# Side-chain swaps in a minibinder against FtsQ

An exposed loop tryptophan marked the site on FtsQ, a cell division protein from Bacteroidota. Around it lay target helices with both aromatic and charged side chains, and an open strand edge. The binder was a miniprotein of 65 residues.

Target sequence, possibly a single domain: MIAFIQHDKFWKAQVAQLDMNSRGEITILPQVTGQLVEFGSAVDFENKFRKLMIFYKEILPTRGWTRYKRINLEYDGQIIAE

Starting binder: PDIFILDENGEIRLIDPDGKEYLLDVIPKGSPTYKAALNEYPDFAKRGGVDPEPVEAFIRAILQN

Predicted structure:
């Protein structure tokens, strides 16, 4: 996961902070967007980053850039935003 | 919370906190409406005290991908 971020121009710039708790649960603080990202585990992390890109490209322009404060990517096929 | 359901065909459904379900109308990437939506973000960031230059770079990167 860390190597993936370091070798991706977009994610290297966008991932300002990555935190992992004692249960392996990951939280990402994005550089530009203000939404805290609840990533869950590192399992299937490439798909979770693809979902986050869909959120930025498809969902936020339609729903409003400042509407959400927290994004959950844990669950397959879903993005939960609050 | 809002729940966005992503299907294999690229369609996005929204389930709002009241349980109502909508098909999300995706804005075409080349449309004037899409460009207007992207241009609103630097202004919102500036009003919130955030430097707009990193936001503009982010928007440019999204358009390229």
């Amino acid at each position: 996961m860390i190597a993936f971020i370091q070798h991706d121009k977009f994610w290297k710039a966008q991932v300002a902070q990555l935190d992992m708790n004692s249960r392996g649960e990951i939280t990402i603080l994005p550089q530009v967007t203000g939404q805290l990202v609840e990533f869950g585990s590192a399992v299937d992390f490439e798909n979770k980053f693809r979902k986050l890109m869909i959120f930025y490209k498809e969902i936020l322009p339609t729903r409003g850039w400042t509407r959400y404060k927290r994004i959950n990517l844990e669950y397959d096929g879903q993005i939960i935003a609050e | 919370p809002d729940i966005f359901i992503l299907d294999e065909n690229g369609e996005i459904r929204l389930i709002d906190p009241d349980g109502k379900e909508y098909l999300l109308d995706v804005i075409p990437k080349g449309s004037p409406t899409y460009k207007a939506a992207l241009n609103e973000y630097p202004d919102f960031a500036k009003r919130g005290g955030v430097d707009p230059e990193p936001v503009e770079a982010f928007i440019r990167a999204i358009l390229q991908n």

All structures and effects on binding were computed, so they are plausible estimates and not measurements.

At the start, the binder's first strand paired with the target strand around Ile79 and Ala81. Its first helix lay against target Pro61 and Trp65, and its second reached target Phe10 and Tyr56. Each trial made one or more swaps in the parent, the best design up to that point.

## Trial 1: D2L and L6Y

Together, D2L and L6Y were predicted to destabilize the complex, and neither was kept. In the binder's first strand, Asp2 had formed a salt bridge with target Arg63 and a hydrogen bond with target Tyr68. Leucine preserved the backbone pairing but could make neither bond. Binder Tyr6 retained the contacts of Leu6 and also reached target Lys51. The lost polar bonds were the likelier cause, although the swaps were not separated.

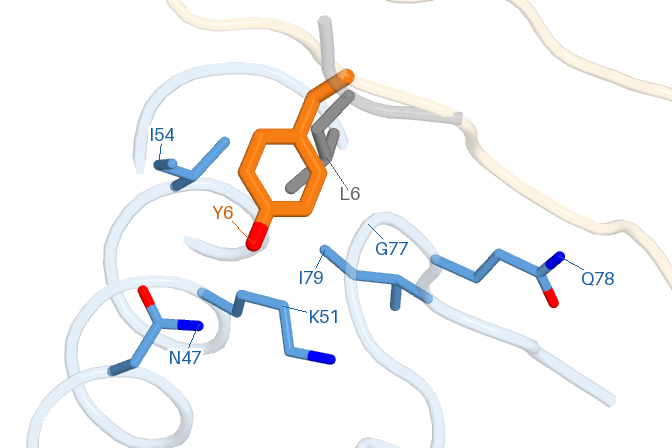
L6Y near target Lys51, Ile54 and Ile79, with the old side chain in gray, the new one in orange and target residues in blue. Throughout, dashed lines are the polar contacts of just the one model drawn; only those that persist from model to model count as bonds in the text.

## Trial 2: Y41V and A57I

Y41V with A57I was predicted to stabilize the complex greatly, and this design became the parent. In the binder's first helix, Val41 stayed against target Trp65 but gave up the tyrosine's contacts with target Val32 and Thr33, including a hydrogen bond. In the second helix, Ile57 reached target Lys9, Phe10 and Ala13, where alanine had made no steady contact. Binder Val50 and Pro54 also gained contacts. New hydrophobic burial at 57, a better fit at 41, or both could explain the gain.

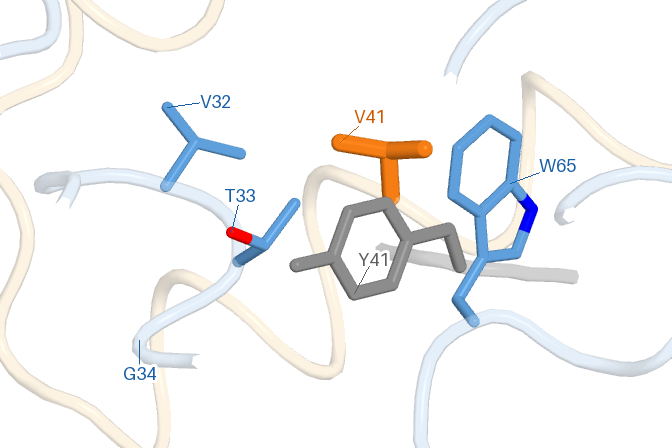
Y41V beside target Val32, Thr33 and Trp65.

## Trial 3: V41K

A large predicted destabilization followed from V41K alone, so valine stayed. Binder Val41 had rested on target Trp65, whereas lysine found no steady partner, and binder Leu6, Ile27 and Val50 lost contacts too. A flexible, charged side chain was probably a poor replacement for a compact nonpolar one beside the indole ring.

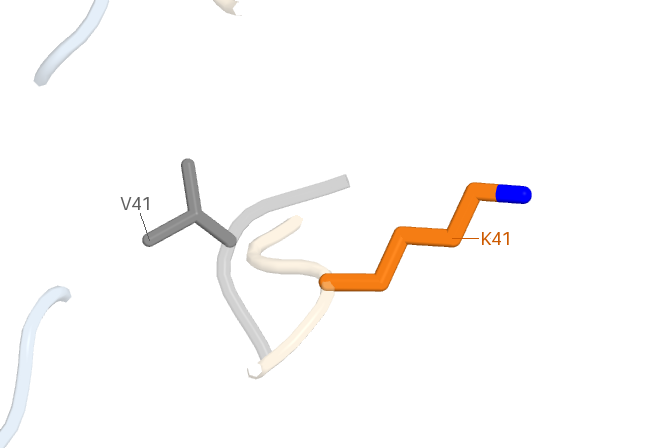
V41K, with the old binder laid onto the new pose and no target residue close enough to be drawn.

## Trial 4: D2P, Y34F and P54A

The combination of D2P, Y34F and P54A was predicted to destabilize the complex strongly and was dropped. Binder Pro2 lost the aspartate's bonds to target Arg63 and Tyr68. Binder Phe34 still touched target Pro61 but lacked the hydroxyl that had bonded to the backbone of target Lys57. Binder Ala54 kept a backbone hydrogen bond to target Gln14 while leaving Gln31. The missing polar bonds offered a plausible explanation, but no single swap could be blamed.

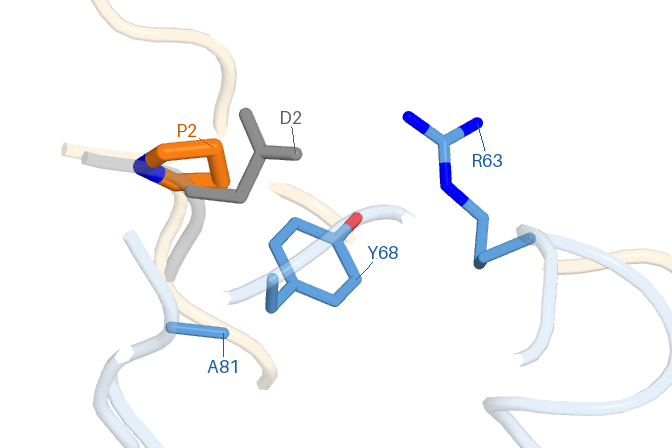
D2P beside target Arg63, Tyr68 and Ala81.

## Trial 5: P1S

P1S was predicted to stabilize the complex and was carried forward. At the binder's N-terminus, proline had lain against target Ile80 and Glu82, which serine only grazed. Binder Ile12 also lost contact with target Glu58. The contacts did not explain the improvement.

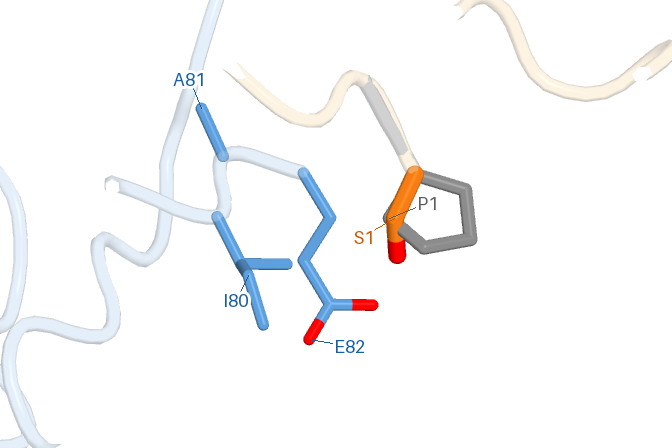
P1S near target Ile80, Ala81 and Glu82.

## Trial 6: V26A, V41M and F58M

With V26A, V41M and F58M, the predicted complex was much less stable, and the parent stood. Binder Phe58 had sat among target Phe10, Tyr56 and Trp65, and methionine no longer reached the tryptophan. In the binder's loop, Ala26 largely withdrew from target Glu58, while binder Met41 kept target Trp65 and added Val32. Removing a ring from the aromatic cluster may have been costly, though the other swaps could have contributed.

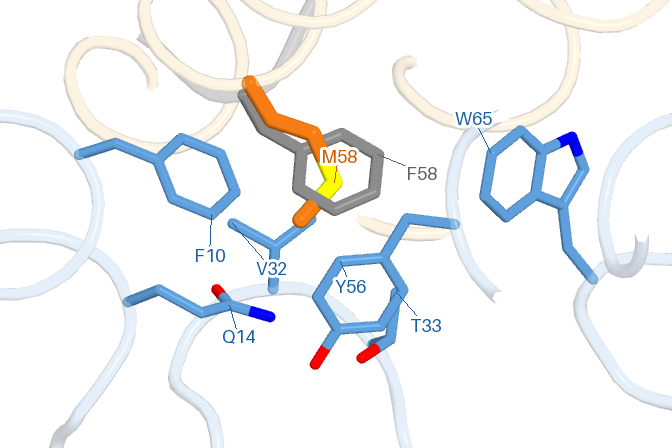
F58M among target Phe10, Gln14, Val32, Thr33, Tyr56 and Trp65.

## Trial 7: D2E, V26L and I62L

D2E, V26L and I62L were jointly predicted to stabilize the complex, and all three entered the parent. Binder Glu2 preserved the bonds to target Arg63 and Tyr68, and binder Leu26 remained against target Glu58. In the second helix, Leu62 kept target Tyr56 and Lys57 and added Trp65. Each swap conserved chemistry while changing reach or shape, which suggested a refined fit without showing which one mattered.

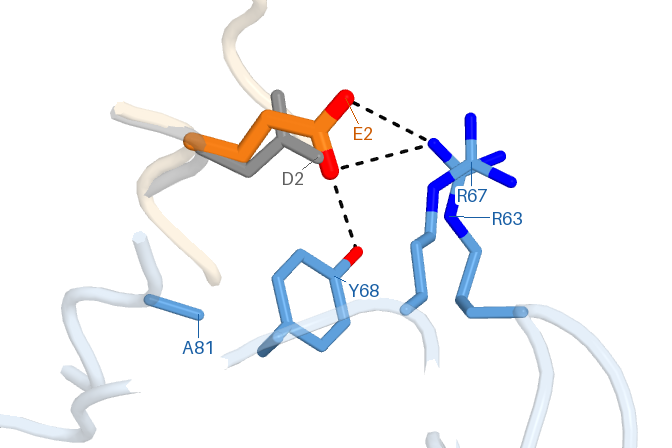
D2E near target Arg63, Arg67, Tyr68 and Ala81.

## Trial 8: F4V and L26R

Pairing F4V with L26R destabilized the modelled complex, so both were discarded. Binder Phe4 had extended from the first strand to target Ile59, Arg63 and Tyr68. Valine touched target Ile59 and Ile79 but fell short of the other two. Binder Arg26 gained a salt bridge with target Glu58, but such a bridge has to compete with water, and it may not have repaid the lost aromatic packing.

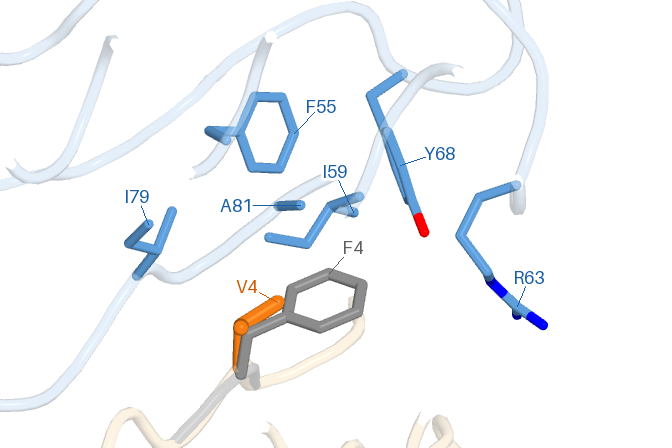
F4V among target Ile59, Arg63, Tyr68 and Ile79.

## Trial 9: V41K

Tried in the updated parent, V41K was predicted to destabilize the complex severely and was rejected. This time the lysine did touch target Trp65, but binder Glu40 lost that residue and binder Val50 lost target Val32. New contacts from binder Pro42 and Phe44 apparently did not compensate. Touching the tryptophan thus seemed insufficient, perhaps because it brought a charge into nonpolar surroundings.

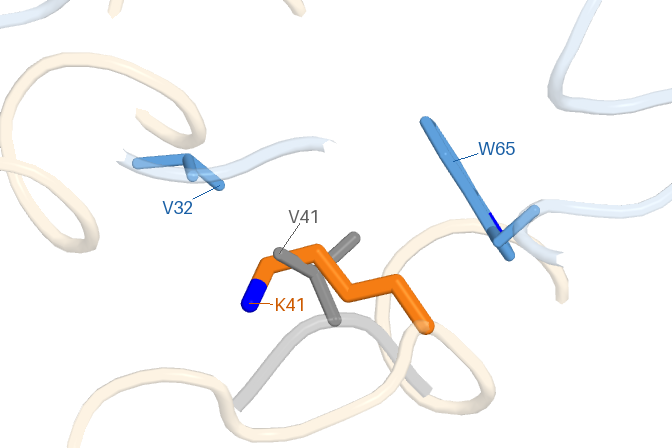
V41K beside target Val32 and Trp65.

## Trial 10: I3T

I3T left predicted stability essentially unchanged, and the parent kept isoleucine. The side chain at this binder strand position traded contact with target Ile80 for Gln78. Threonine and isoleucine are both beta-branched and suit strands, which may explain the tolerance.

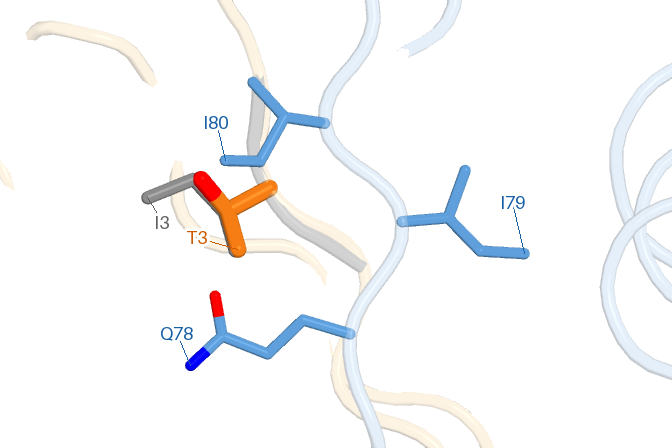
I3T alongside target Gln78, Ile79 and Ile80.

## Trial 11: I27L and A61M

I27L with A61M was predicted neither to stabilize nor to destabilize the complex appreciably, and the pair was not adopted. In the binder's loop, Leu27 met target Pro61 and Thr62 just as isoleucine had. In the second helix, Met61 extended beyond target Phe10 to Met53 and Lys57. The wider contact brought no evident benefit, possibly because ordering a flexible methionine has its own cost.

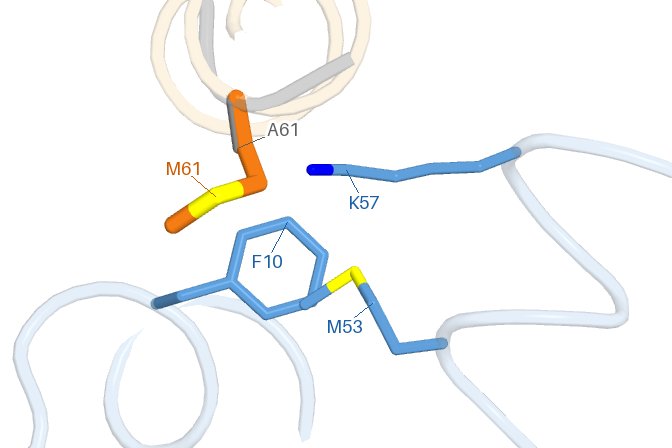
A61M near target Phe10, Met53 and Lys57.

## Trial 12: V41K and A61M

Combining V41K with A61M gave a large predicted destabilization, leaving the parent in place. Binder Met61 again reached target Met53 and Lys57. Binder Lys41 touched target Trp65, while its neighbour Glu40 lost that contact. Because V41K alone had fared similarly in this parent, the lysine was the probable cause.

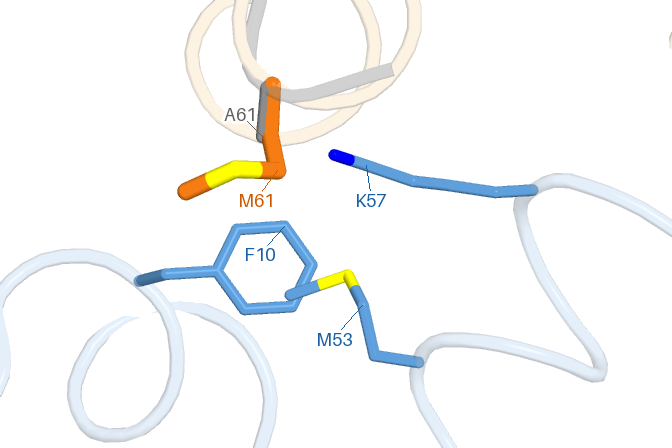
A61M with target Phe10, Met53 and Lys57.

## Trial 13: V41R

V41R was predicted to destabilize the complex sharply and was not kept. Arginine maintained contact with target Trp65, and binder Pro42 gained it, but binder Glu40 and Phe44 both came away from the ring. Phe44 also left target Thr66. The agreement with lysine suggested that long, positively charged side chains disturbed the fit of this helix.

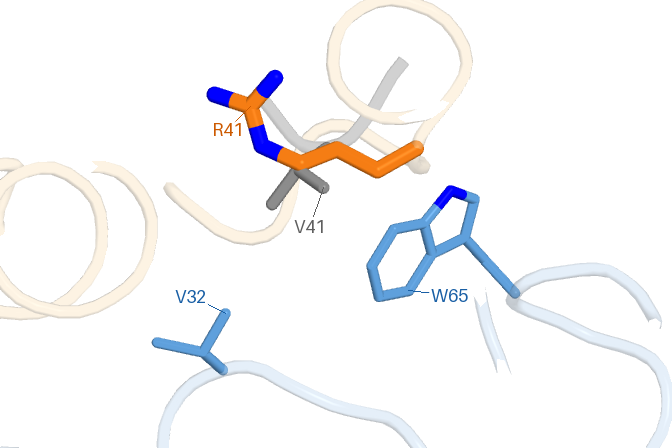
V41R beside target Val32 and Trp65.

## Trial 14: I3M, L38H and E40H

The prediction for I3M, L38H and E40H was a far less stable complex, and the set was dropped. Binder Met3 shifted from target Ile80 to Gln78. In the first helix, His38 kept the leucine's contact with target Trp65 and added Pro61, whereas His40 lost the glutamate's contact with Trp65. Since a similar shift at position 3 had been harmless with threonine, suspicion fell on the histidines, which altered the packing around the tryptophan.

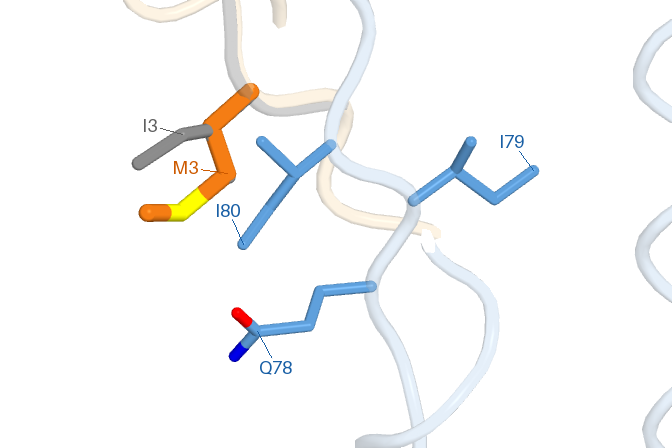
I3M alongside target Gln78, Ile79 and Ile80.

## Trial 15: D25K and I27L

D25K and I27L made little difference to predicted stability, so the parent was retained. Binder Lys25 formed a backbone hydrogen bond to target Thr62, which aspartate had only brushed, and binder Leu27 kept the contacts with target Pro61 and Thr62. This loop appeared to tolerate a charge reversal, probably because side chain 25 contributed little to the interface.

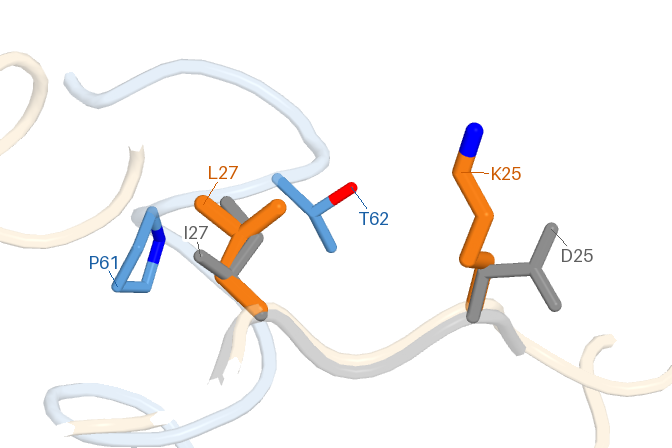
I27L and D25K near target Pro61 and Thr62.

## Trial 16: L6P and D43Q

With L6P and D43Q, the complex was predicted to be about as stable as before, and neither swap was carried forward. Binder Pro6 kept target Ile54 but lost Lys51, Ile79 and the backbone hydrogen bond with Gly77, consistent with proline's lack of an amide hydrogen. Binder position 43 had no steady target contact in either form. The contacts did not account for the neutral result, though it hinted that this end of the strand pairing was dispensable.

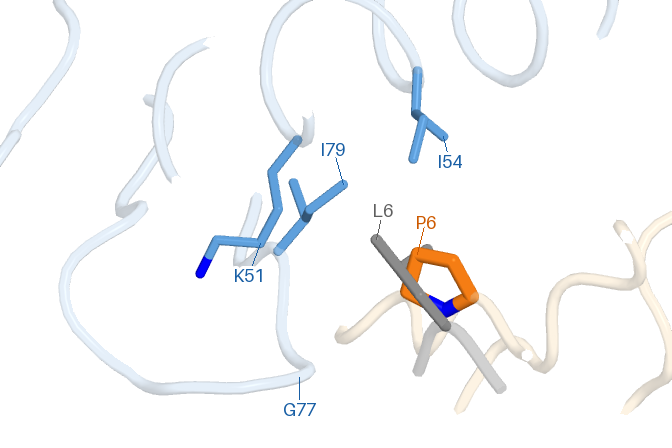
L6P near target Lys51, Ile54, Gly77 and Ile79.

## Trial 17: F4I and F58Q

F4I together with F58Q was predicted to destabilize the complex greatly and was rejected. The binder could not be placed reliably, so its new contacts were unknown. In the parent, Phe4 had covered target Ile59, Arg63 and Tyr68, and Phe58 had filled the space among target Phe10, Tyr56 and Trp65. Losing both rings presumably weakened two separate anchors at once.

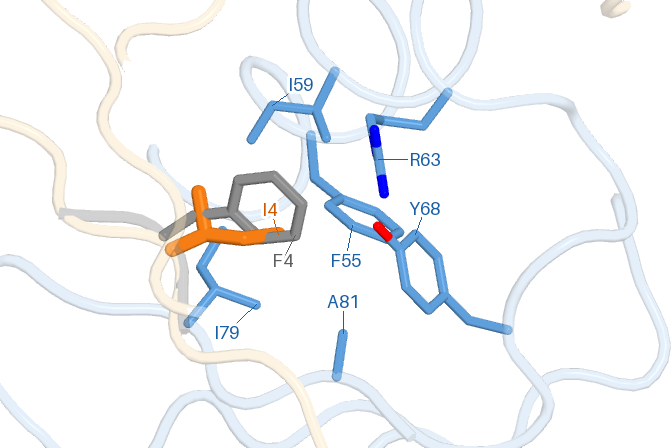
F4I with target Ile59, Arg63, Tyr68 and Ile79.

## Trial 18: V41K, P54A and A61M

V41K, P54A and A61M destabilized the predicted complex, and the parent stood. Binder Lys41 touched target Trp65 while binder Glu40 and Phe44 lost it, and Met61 again reached target Met53 and Lys57. Binder Ala54 kept the proline's contacts with target Gln14 and Gln31 and added Ala13. The penalty was smaller than in trial 12, which differed only in lacking P54A, so alanine appeared to help in this background.

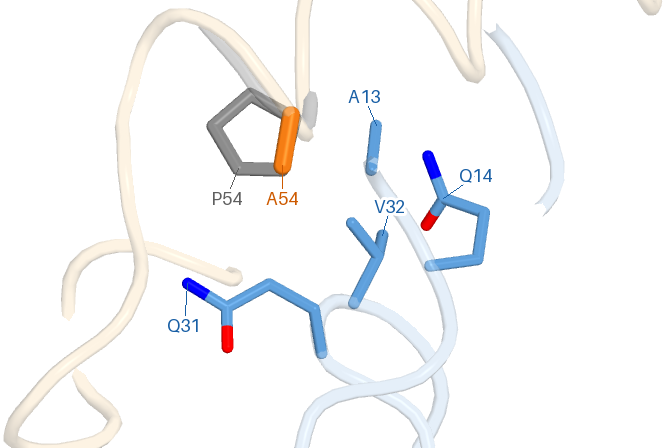
P54A near target Ala13, Gln14, Gln31 and Val32.

## Trial 19: V41K, P54A and V55T

A less stable complex was predicted for V41K, P54A and V55T, and they were not kept. With binder Lys41 against target Trp65, binder Glu40 and Phe44 again lost the ring. Binder Ala54 added target Ala13, and Thr55, like the valine before it, hardly met target Val32. The loss was milder than with V41K alone, consistent with partial relief by P54A.

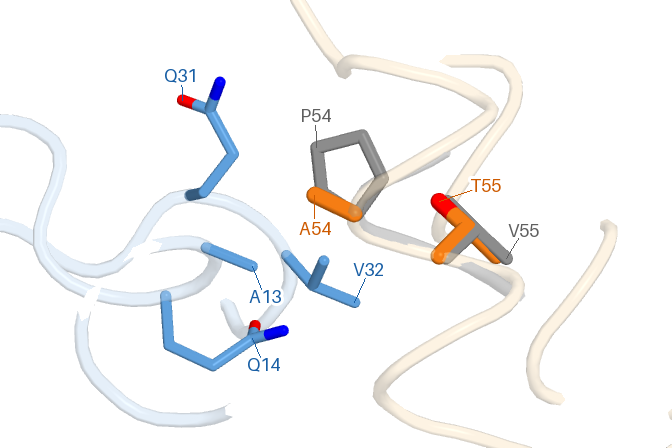
P54A and V55T near target Ala13, Gln14, Gln31 and Val32.

## The final design: P1S, D2E, V26L, Y41V, A57I and I62L

The best design came from trial 7 and included the swaps from trials 2 and 5. It was predicted to form a far more stable complex than the starting binder, and its interface was modelled with confidence.

Final binder: SEIFILDENGEIRLIDPDGKEYLLDLIPKGSPTYKAALNEVPDFAKRGGVDPEPVEIFIRALLQN

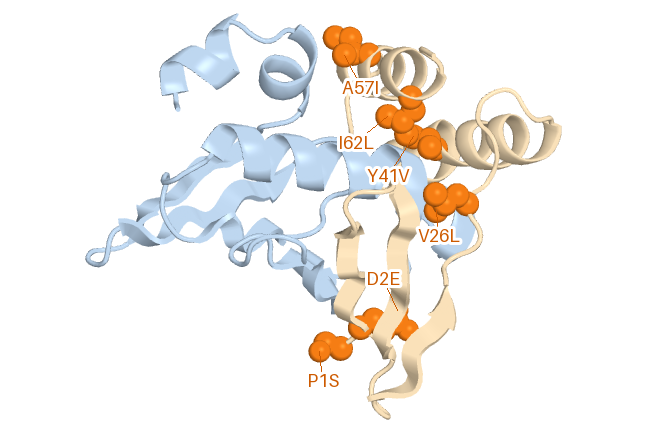
The whole final complex, with the target in pale blue, the binder in pale orange and the side chains that differ from the start as orange spheres.

## What the predictions favored against FtsQ

The predictions favored a largely nonpolar surround for target Trp65, supplied by binder Leu38, Val41, Phe44, Phe58 and Leu62. The clearest lesson was to keep a compact hydrophobic residue at binder position 41 and avoid lysine or arginine there. Isoleucine at 57, against target Phe10 and Ala13, arrived with Val41 in the largest gain. Designs that replaced binder Phe58, or put histidines at 38 and 40, fared much worse, although each carried other swaps too.

Along the strand edge, the favored binder had an acidic residue at position 2 for target Arg63 and Tyr68, and an aromatic ring at 4 for those residues and Ile59. Both preferences were inferred from combined swaps. Serine was preferred to proline at the binder's N-terminus, while positions 3, 6, 25, 27, 43 and 61 each accepted a swap with little predicted effect. Extra contacts at these tolerant positions seemed to count for less than preserving the acid at 2, the rings at 4 and 58, and a small, uncharged side chain at 41.